Fitting a nanobody to a bacterial acyl-CoA thioesterase

This site on a bacterial acyl-CoA thioesterase posed a problem of mixed chemistry. Its helices displayed polar side chains, while the neighboring strands offered hydrophobic groups and backbone. A binder had to cover both kinds of surface and compensate the polar groups for the water it displaced.

The target sequence was: MSSAPFEMTVSVLSDDIDEQNHVNNTVYLRWVQEVATAHWQAVASPEAQNNIGWVVLRHEIDYKTPAAVGDQILLRTWVGKATRLTFERFTEIRRHRDGQLLSKARTLWCPINAQTSRPTRVSVEVRAQFST

The starting nanobody was: QVQLVETGGGSVQAGDSLTLSCAASERIESMSSIGWYRQVPGKEREPVAALFIGSGAANYADSVEGRFTISRDNAKNTMYLRMSSLKPEDTAVYYCAAWVLRGGIFPKIYWGQGTQVTVSS

Predicted complex (target, then binder):
């Protein structure tokens, strides 16, 4: 499975800051989910989007350096290994101005049938959506 | 469940601008993302623009970046696609789309019925 990294830029918003004056840790997971979703939206056919949903089975996330108010954030994501029912995704979260790695994540996704919500296979067709 | 209704399509000349509207039956601020697709007869529907509600980030297809702008008005429960510098190649049926979380983690896509945009040279 091979694909070019998909990139998206987001801003740190004032609402993202917790009472400790740090970006709330859940915001990093929101960014992980948003860039994964954006990647799927950009590459998947309308038929695939109608028929295939995704649920997260596991997030593994490292917090390296905090984001600050006003930062522009570069999100960079790509897919990794697939099993019968899981698809690995990697995400880097970097400060845009200097490329500083702020966080990185590994996420295991499970495809589901969008109508029934039952797990479905990571088929050749599913994998092919990410190959362009 | 979620109903999306596009308006604002029509025929224009190359170089003109046009704004499409899409009224939603559910609150836009509760959606994961919103977007626009287009379809030329004989081809598959292709993404044009998407906007993520949480971050406010927007993504555009390369062919429209710099010319099209996706936006929303939460009070009117309406999303928009402002199209400028239109080209004959932009001729298509345009569909609005919404990704709505059902059951927590997984957004489901909903489609409008489409509106025709025709750009004459």
């Amino acid at each position: 499975m091979s694909s070019a990294p998909f990139e998206m830029t987001v801003s740190v918003l004032s609402d993202d800051i917790d009472e400790q004056n740090h970006v709330n840790n859940t915001v990093y997971l929101r960014w992980v989910q948003e860039v994964a979703t954006a990647h799927w939206q950009a590459v998947a056919s309308p038929e695939a989007q109608n028929n295939i949903g995704w649920v997260v089975l596991r997030h593994e996330i490292d917090y390296k350096t905090p984001a600050a108010v006003g930062d522009q954030i570069l999100l960079r994501t790509w897919v990794g290994k697939a099993t019968r029912l899981t698809f690995e995704r990697f995400t880097e979260i970097r400060r845009h101005r200097d490329g500083q790695l702020l966080s990185k994540a590994r996420t295991l996704w499970c495809p589901i049938n969008a109508q029934t919500s039952r797990p479905t296979r990571v088929s050749v067709e599913v994998r092919a959506q990410f190959s362009t | 469940q979620v109903q999306l209704v596009e308006t604002g399509g029509g025929s224009v000349q190359a170089g003109d601008s046009l704004t499409l509207s899409c009224a939603a039956s559910e609150r836009i601020e509760s959606m994961s993302s919103i977007g626009w697709y287009r379809q030329v007869p004989g081809k598959e529907r292709e993404p044009v623009a998407a906007l993520f509600i949480g971050s406010g980030a927007a993504n555009y297809a390369d062919s429209v970046e710099g010319r099209f702008t996706i936006s929303r008005d939460n009070a009117k429960n309406t999303m928009y696609l402002r199209m400028s510098s239109l080209k004959p190649e932009d001729t298509a049926v345009y569909y609005c789309a919404a990704w709505v979380l059902r059951g927590g983690i997984f957004p489901k896509i909903y489609w409008g019925q489409g509106t025709q945009v025709t750009v004459s040279s």

Every structure and outcome here reflects a prediction model's view of the interface, and none was measured in a laboratory. Residues are numbered sequentially along each chain, without an antibody numbering scheme. A script chose the mutations, and each variant was compared with the parent sequence, the best design up to that point.

We begin with A50→Q + I105→S. In the binder's CDR2 loop, A50 grazed target Q41, and in CDR3, I105 rested against target V56. With this pair included, the binder was predicted to underperform the parent sequence. Q50 hydrogen-bonded to target Q41, and S105 to target Q33 and the V56 backbone. However, binder S33 lost its bond to target Q41, so the glutamine may merely have displaced an existing partner.

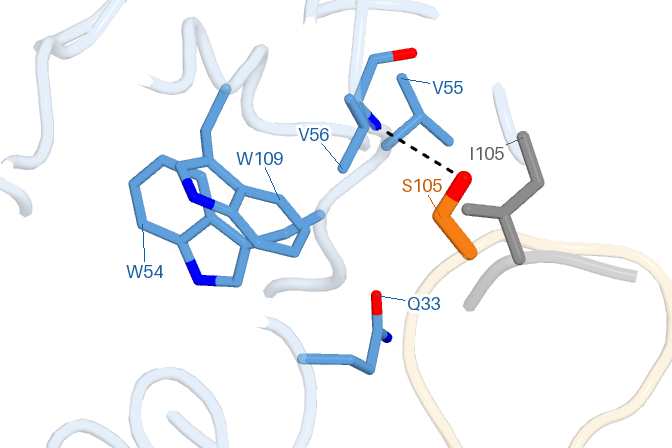
I105→S near target Q33, V55 and V56, with the old side chain gray, the new one orange and target residues blue. The close-ups each come from a single predicted structure, whose polar contacts are dashed; only those that persist from model to model count as bonds in the text.

F52→N + W99→S replaced aromatics in CDR2 and CDR3. F52 had covered target M8, E34, T37 and A38, while W99 lay against target Q41 and hydrogen-bonded to Q49. This variant was modelled as a far weaker binder. It had no reliable placement on the target, plausibly because small polar groups could not replace so much ring surface.

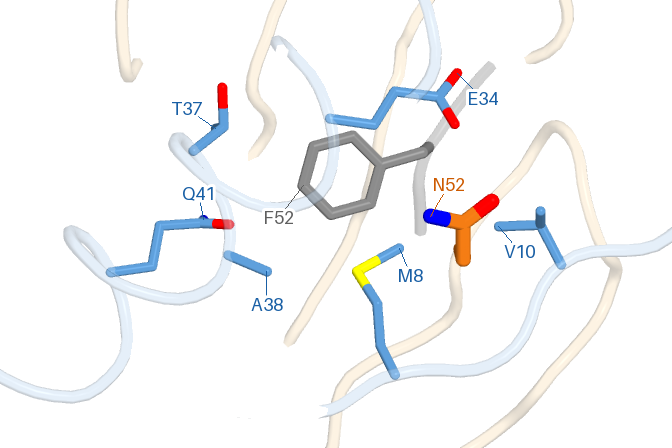
F52→N near target M8, E34, T37 and A38.

F106→Y + I109→K altered CDR3, where F106 contacted target G53 and W54, and I109 target Q49 and N50. When the binder carried these mutations, its predicted affinity fell sharply. Y106 lay against target V55 and I112 instead, K109 hardly reached the helix, and binder W99 lost its bond to target Q49. The loop seemed to have settled less favorably.

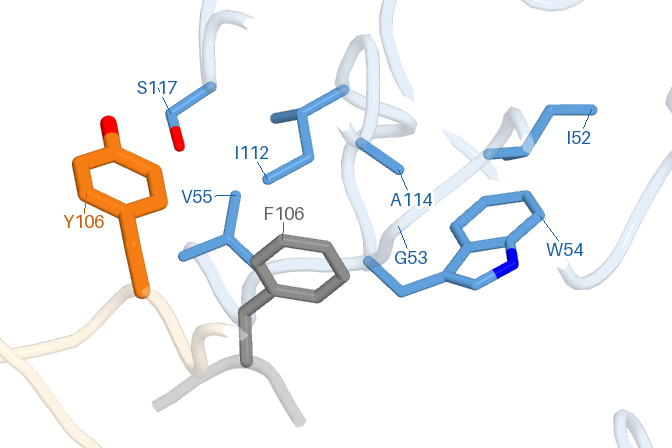
F106→Y near target G53, W54, V55 and I112.

F52→H + I109→Q changed the ring over target M8 and A38 and the isoleucine beside target Q49 and N50. Computed binding afterward was much weaker. The binder's position was too uncertain to interpret, although the smaller, more polar histidine may have suited the methionine and alanine poorly.

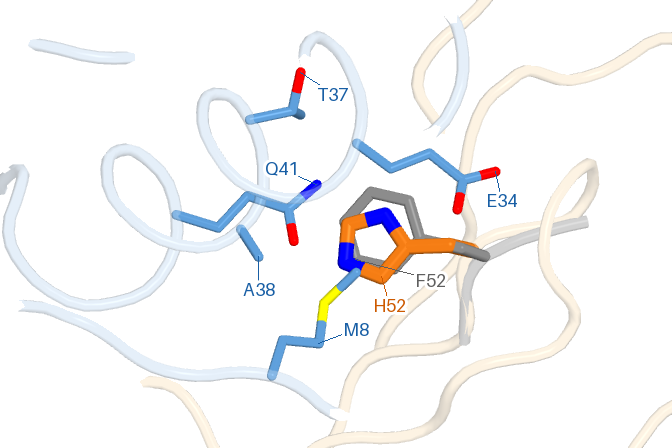
F52→H, overlaid on the parent's pose, near target M8, E34 and A38.

F52→L + I105→T exchanged the same ring, along with the isoleucine on target V56. The modelled interaction lost strength against the parent sequence. L52 kept target M8 and E34 but gave up T37 and A38, T105 only brushed the target strand, and binder N59 left target M8. Hydrophobic character alone was perhaps no substitute for a broad, flat ring.

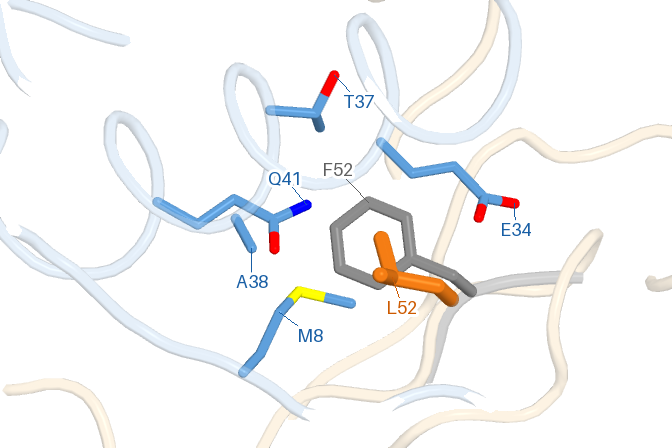
F52→L near target M8, E34, T37 and A38.

S33→D + S55→R introduced charges. S33, in CDR1, had hydrogen-bonded to target Q41, while S55, in CDR2, touched target V10 and bonded to E34 through both backbone and side chain. The binder showed a large loss in predicted affinity. No dependable pose emerged, and these closely fitted sites may not have accommodated extra bulk or charge.

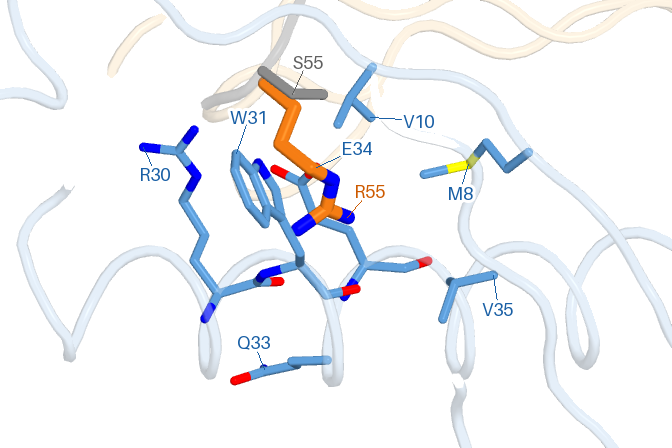
S55→R, overlaid on the parent's pose, near target V10, W31 and E34.

S33→A + F106→I removed the hydroxyl bonded to target Q41 and the ring on target G53 and W54. With these mutations, the binder was expected to trail the parent sequence. I106 made a backbone bond with target W54 and contacted W109, but A33 could not hydrogen-bond through its side chain. The new contacts apparently did not repay what was removed.

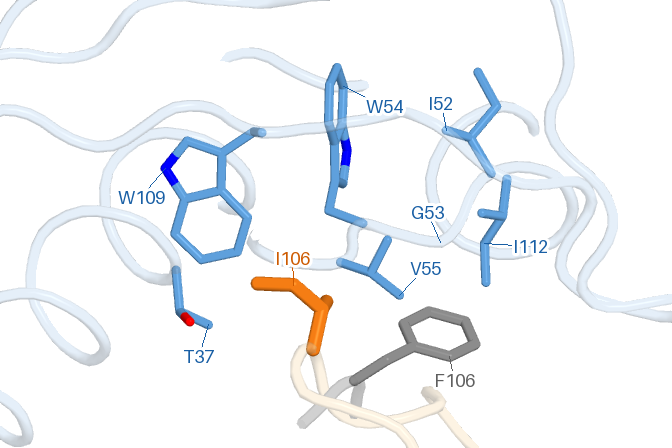
F106→I near target G53, W54 and W109.

L101→M + P107→L changed CDR3 residues that had no consistent contact with the target. This variant was predicted to be a stronger binder and became the parent sequence. L107 nestled against target T37 and W40, while M101 skimmed target Q33 and binder N59 left target M8. Newly buried nonpolar surface was a likely reason, perhaps helped by freeing the backbone from proline, though neither mutation was tested alone.

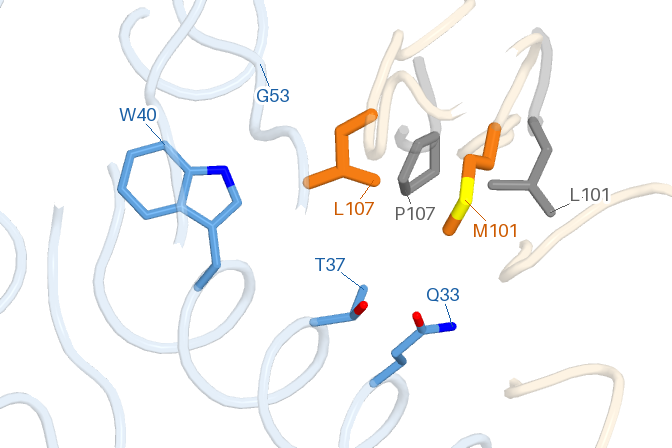
L101→M + P107→L near target Q33, T37 and W40.

In F52→W + K108→M, the original ring touched target M8, E34, T37, A38 and now Q41, while the CDR3 lysine just reached target A114. With this pair aboard, computed affinity dropped steeply. M108 settled on target A114, but W52 lost target T37 and Q41, and binder W99 lost its bond to target Q49. The larger ring may have fitted the helix poorly.

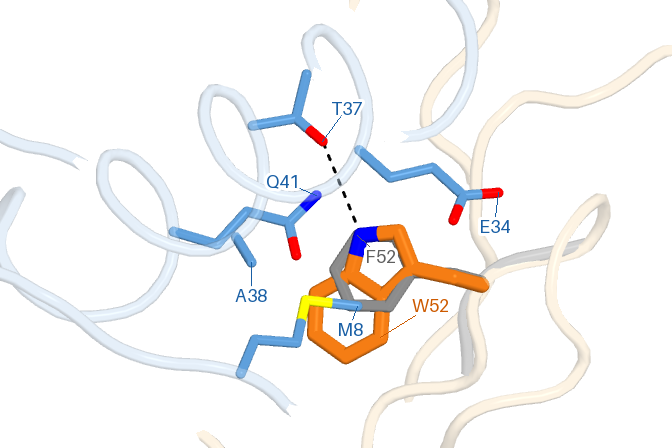
F52→W near target M8, T37, A38 and Q41.

F52→R + I105→V replaced that phenylalanine and an isoleucine that now leaned on target I112. Predicted binding was far weaker. Yet R52 hydrogen-bonded to target T37, Q41 and the E34 backbone, and V105 met target V55. The cost of partly burying a charge could have outweighed those bonds.

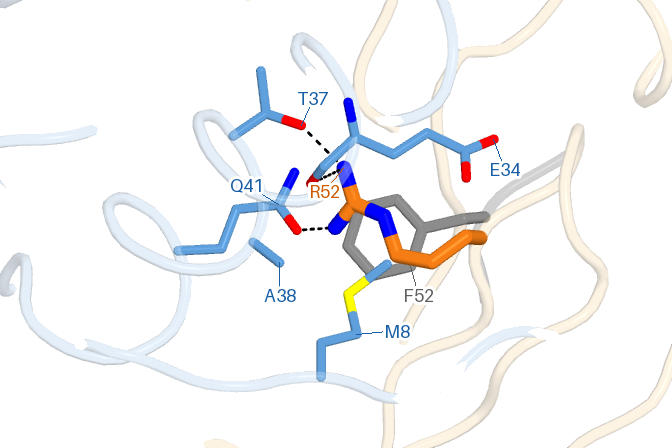
F52→R near target E34, T37 and Q41.

I105→G + L107→W changed the side chains on target I112 and on target T37 and W40, respectively. The computed interaction weakened relative to the parent sequence. The new residues made only glancing contacts, and binder W99 lost its bond to target Q49. Tryptophan may have been too large for the leucine's niche, and glycine may have loosened the loop.

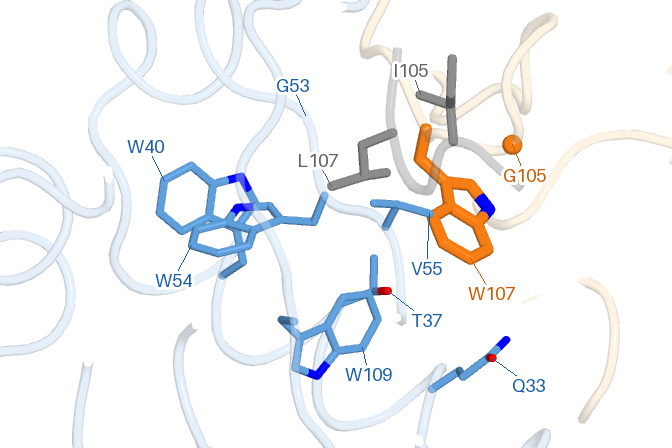
I105→G + L107→W near target T37, W40, W54 and V55.

S55→W + W99→Q replaced the serine at target V10 and E34 and the tryptophan at target Q41 and Q49. The binder showed a steep decline in expected affinity. It could not be placed with confidence, leaving crowding at position 55 and lost packing at 99 as possible causes.

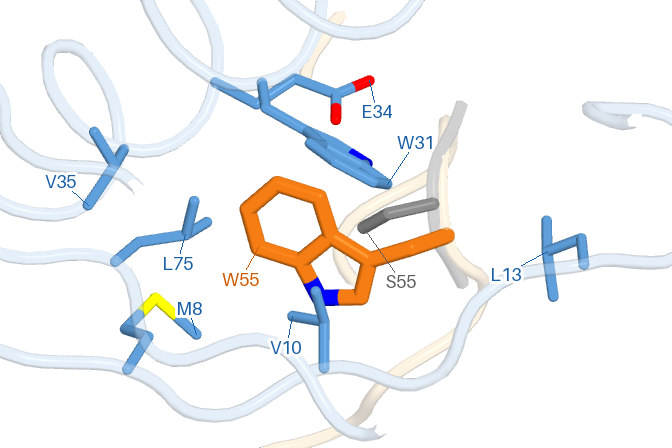
S55→W near target V10, W31 and E34.

S33→R + S55→W enlarged the serines bonded to target Q41 and E34. With both included, the binder was predicted to fall far short of the parent sequence. Again no trustworthy pose was found, consistent with limited room at one or both sites.

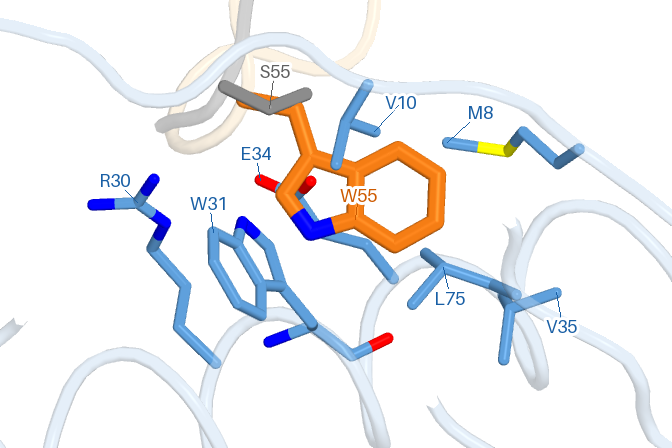
S55→W, overlaid on the parent's pose, near target V10, W31 and E34.

K108→R + I109→S changed the lysine grazing target A114 and the isoleucine against target Q49 and N50. This variant was modelled as a stronger binder, and both mutations were carried forward. R108 hydrogen-bonded to the backbone of target A114, and S109 to that of target Q49. Binder I105, F106 and W111 also gained contacts, suggesting that CDR3 and the adjoining framework had seated more closely.

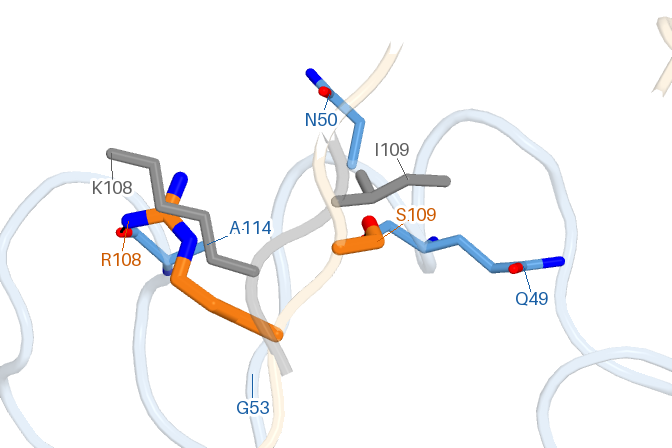
K108→R + I109→S near target Q49, N50 and A114.

G54→F + I105→N replaced a CDR2 glycine lying loosely by target L13, R30 and E34, and an isoleucine that now both touched target V56 and paired with its backbone. Predicted affinity held about steady, so the parent sequence stayed. Binder F54 reached target V27, R30 and W31, while N105 kept only the backbone bond and binder F52 traded target T37 for Q41. Gains and losses may have cancelled.

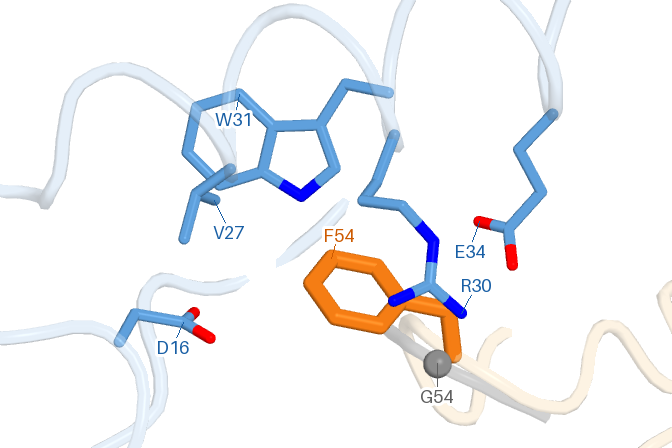
G54→F near target V27, R30, W31 and E34.

S33→A + F52→Y took the hydroxyl from the serine bonded to target Q41 and added one to the ring over target M8, E34, T37 and A38. Modelled binding was weaker. A33 lost steady contact, and Y52 took over the bond to target Q41 but no longer covered E34 or T37. Moving the bond to another residue apparently came at the expense of packing.

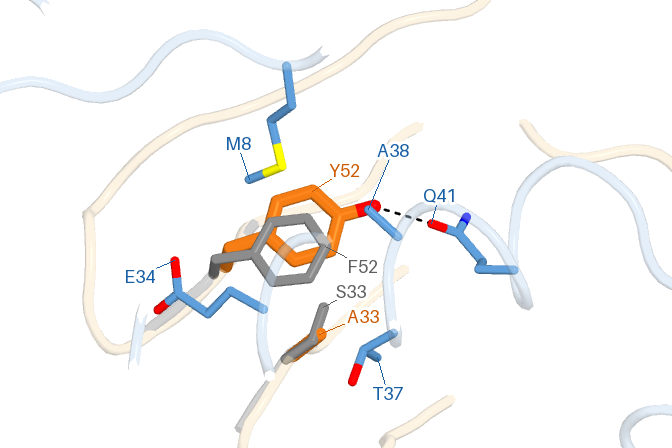
S33→A + F52→Y near target M8, A38 and Q41.

S32→I + I105→N changed a CDR1 serine that scarcely met target T37 and the isoleucine on target V56. The predicted interaction gained strength, making this the parent sequence. I32 pressed against target T37, N105 kept the backbone pairing, and framework residues Y37, E44 and R45 gained contacts. Binder W99 lost its bond to target Q49, and R108 slipped from target A114. Better coverage of the threonine was a plausible benefit, but no variant isolated it.

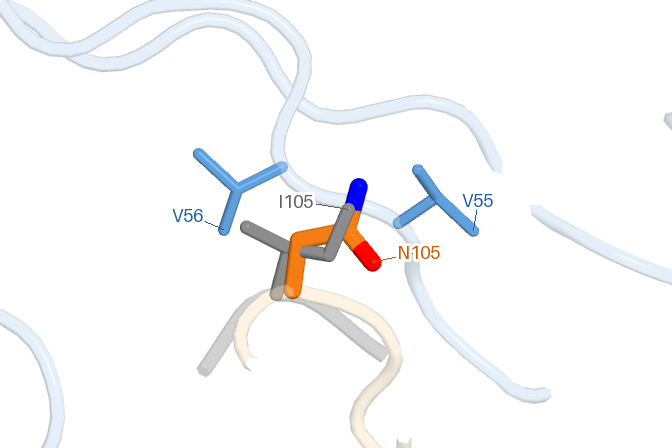
I105→N near target V55 and V56.

G54→W + R108→I replaced a glycine whose backbone now bonded to target E34 and an arginine lightly touching target A114. The binder showed rough parity in computed affinity, and the mutations were not kept. Binder W54 lay against target R30 and E34, and I108 against target A114, but the recently gained framework contacts disappeared. Added surface in one place seemed to be offset elsewhere.

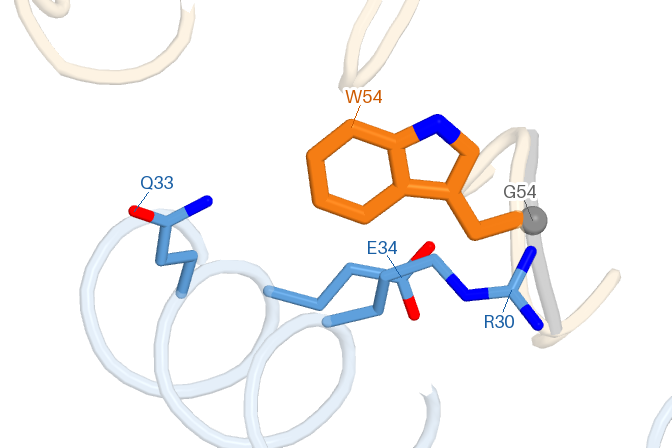
G54→W near target R30, Q33 and E34.

The best design overall therefore carried S32→I + L101→M + I105→N + P107→L + K108→R + I109→S. It was predicted to bind far better than the starting nanobody, with a confidently modelled interface.

Its sequence was: QVQLVETGGGSVQAGDSLTLSCAASERIESMISIGWYRQVPGKEREPVAALFIGSGAANYADSVEGRFTISRDNAKNTMYLRMSSLKPEDTAVYYCAAWVMRGGNFLRSYWGQGTQVTVSS

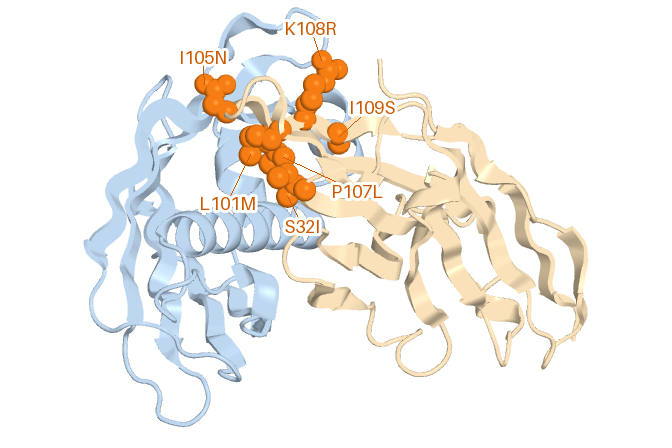
The whole final complex, with the target pale blue, the binder pale orange and side chains that differ from the start as orange spheres.

Along the target helix running through E34 and Q41, the predictions favored aromatics flanked by small hydrogen-bonding residues. Binder F52 spanned target M8 and the helix face, W99 covered target T37 and Q41, and S33 and S55 bonded to target Q41 and E34, respectively. Every variant that altered one of these positions fared worse, although each carried a second mutation. The results argued against bulk or charge at these serines, against removing the S33 hydroxyl, and against changing the size or polarity of F52.

Elsewhere, the predictions favored aliphatic side chains at binder 32 and 107 against target T37, methionine at 101 beside target Q33, and phenylalanine at 106 over target G53 to V55 and I112. Binder 105 and 107 paired with the target strand through their backbones, so 105 did not have to be hydrophobic. Serine at 109 suited the backbone of target Q49, with framework Y37, R45 and W111 engaging the same helix, whereas lysine and glutamine at 109 appeared only in much poorer variants. Large rings at binder 54 were tolerated without evident benefit. Above all, the predictions favored additions that left the central packing intact, since new hydrogen bonds did not make up for disturbing it.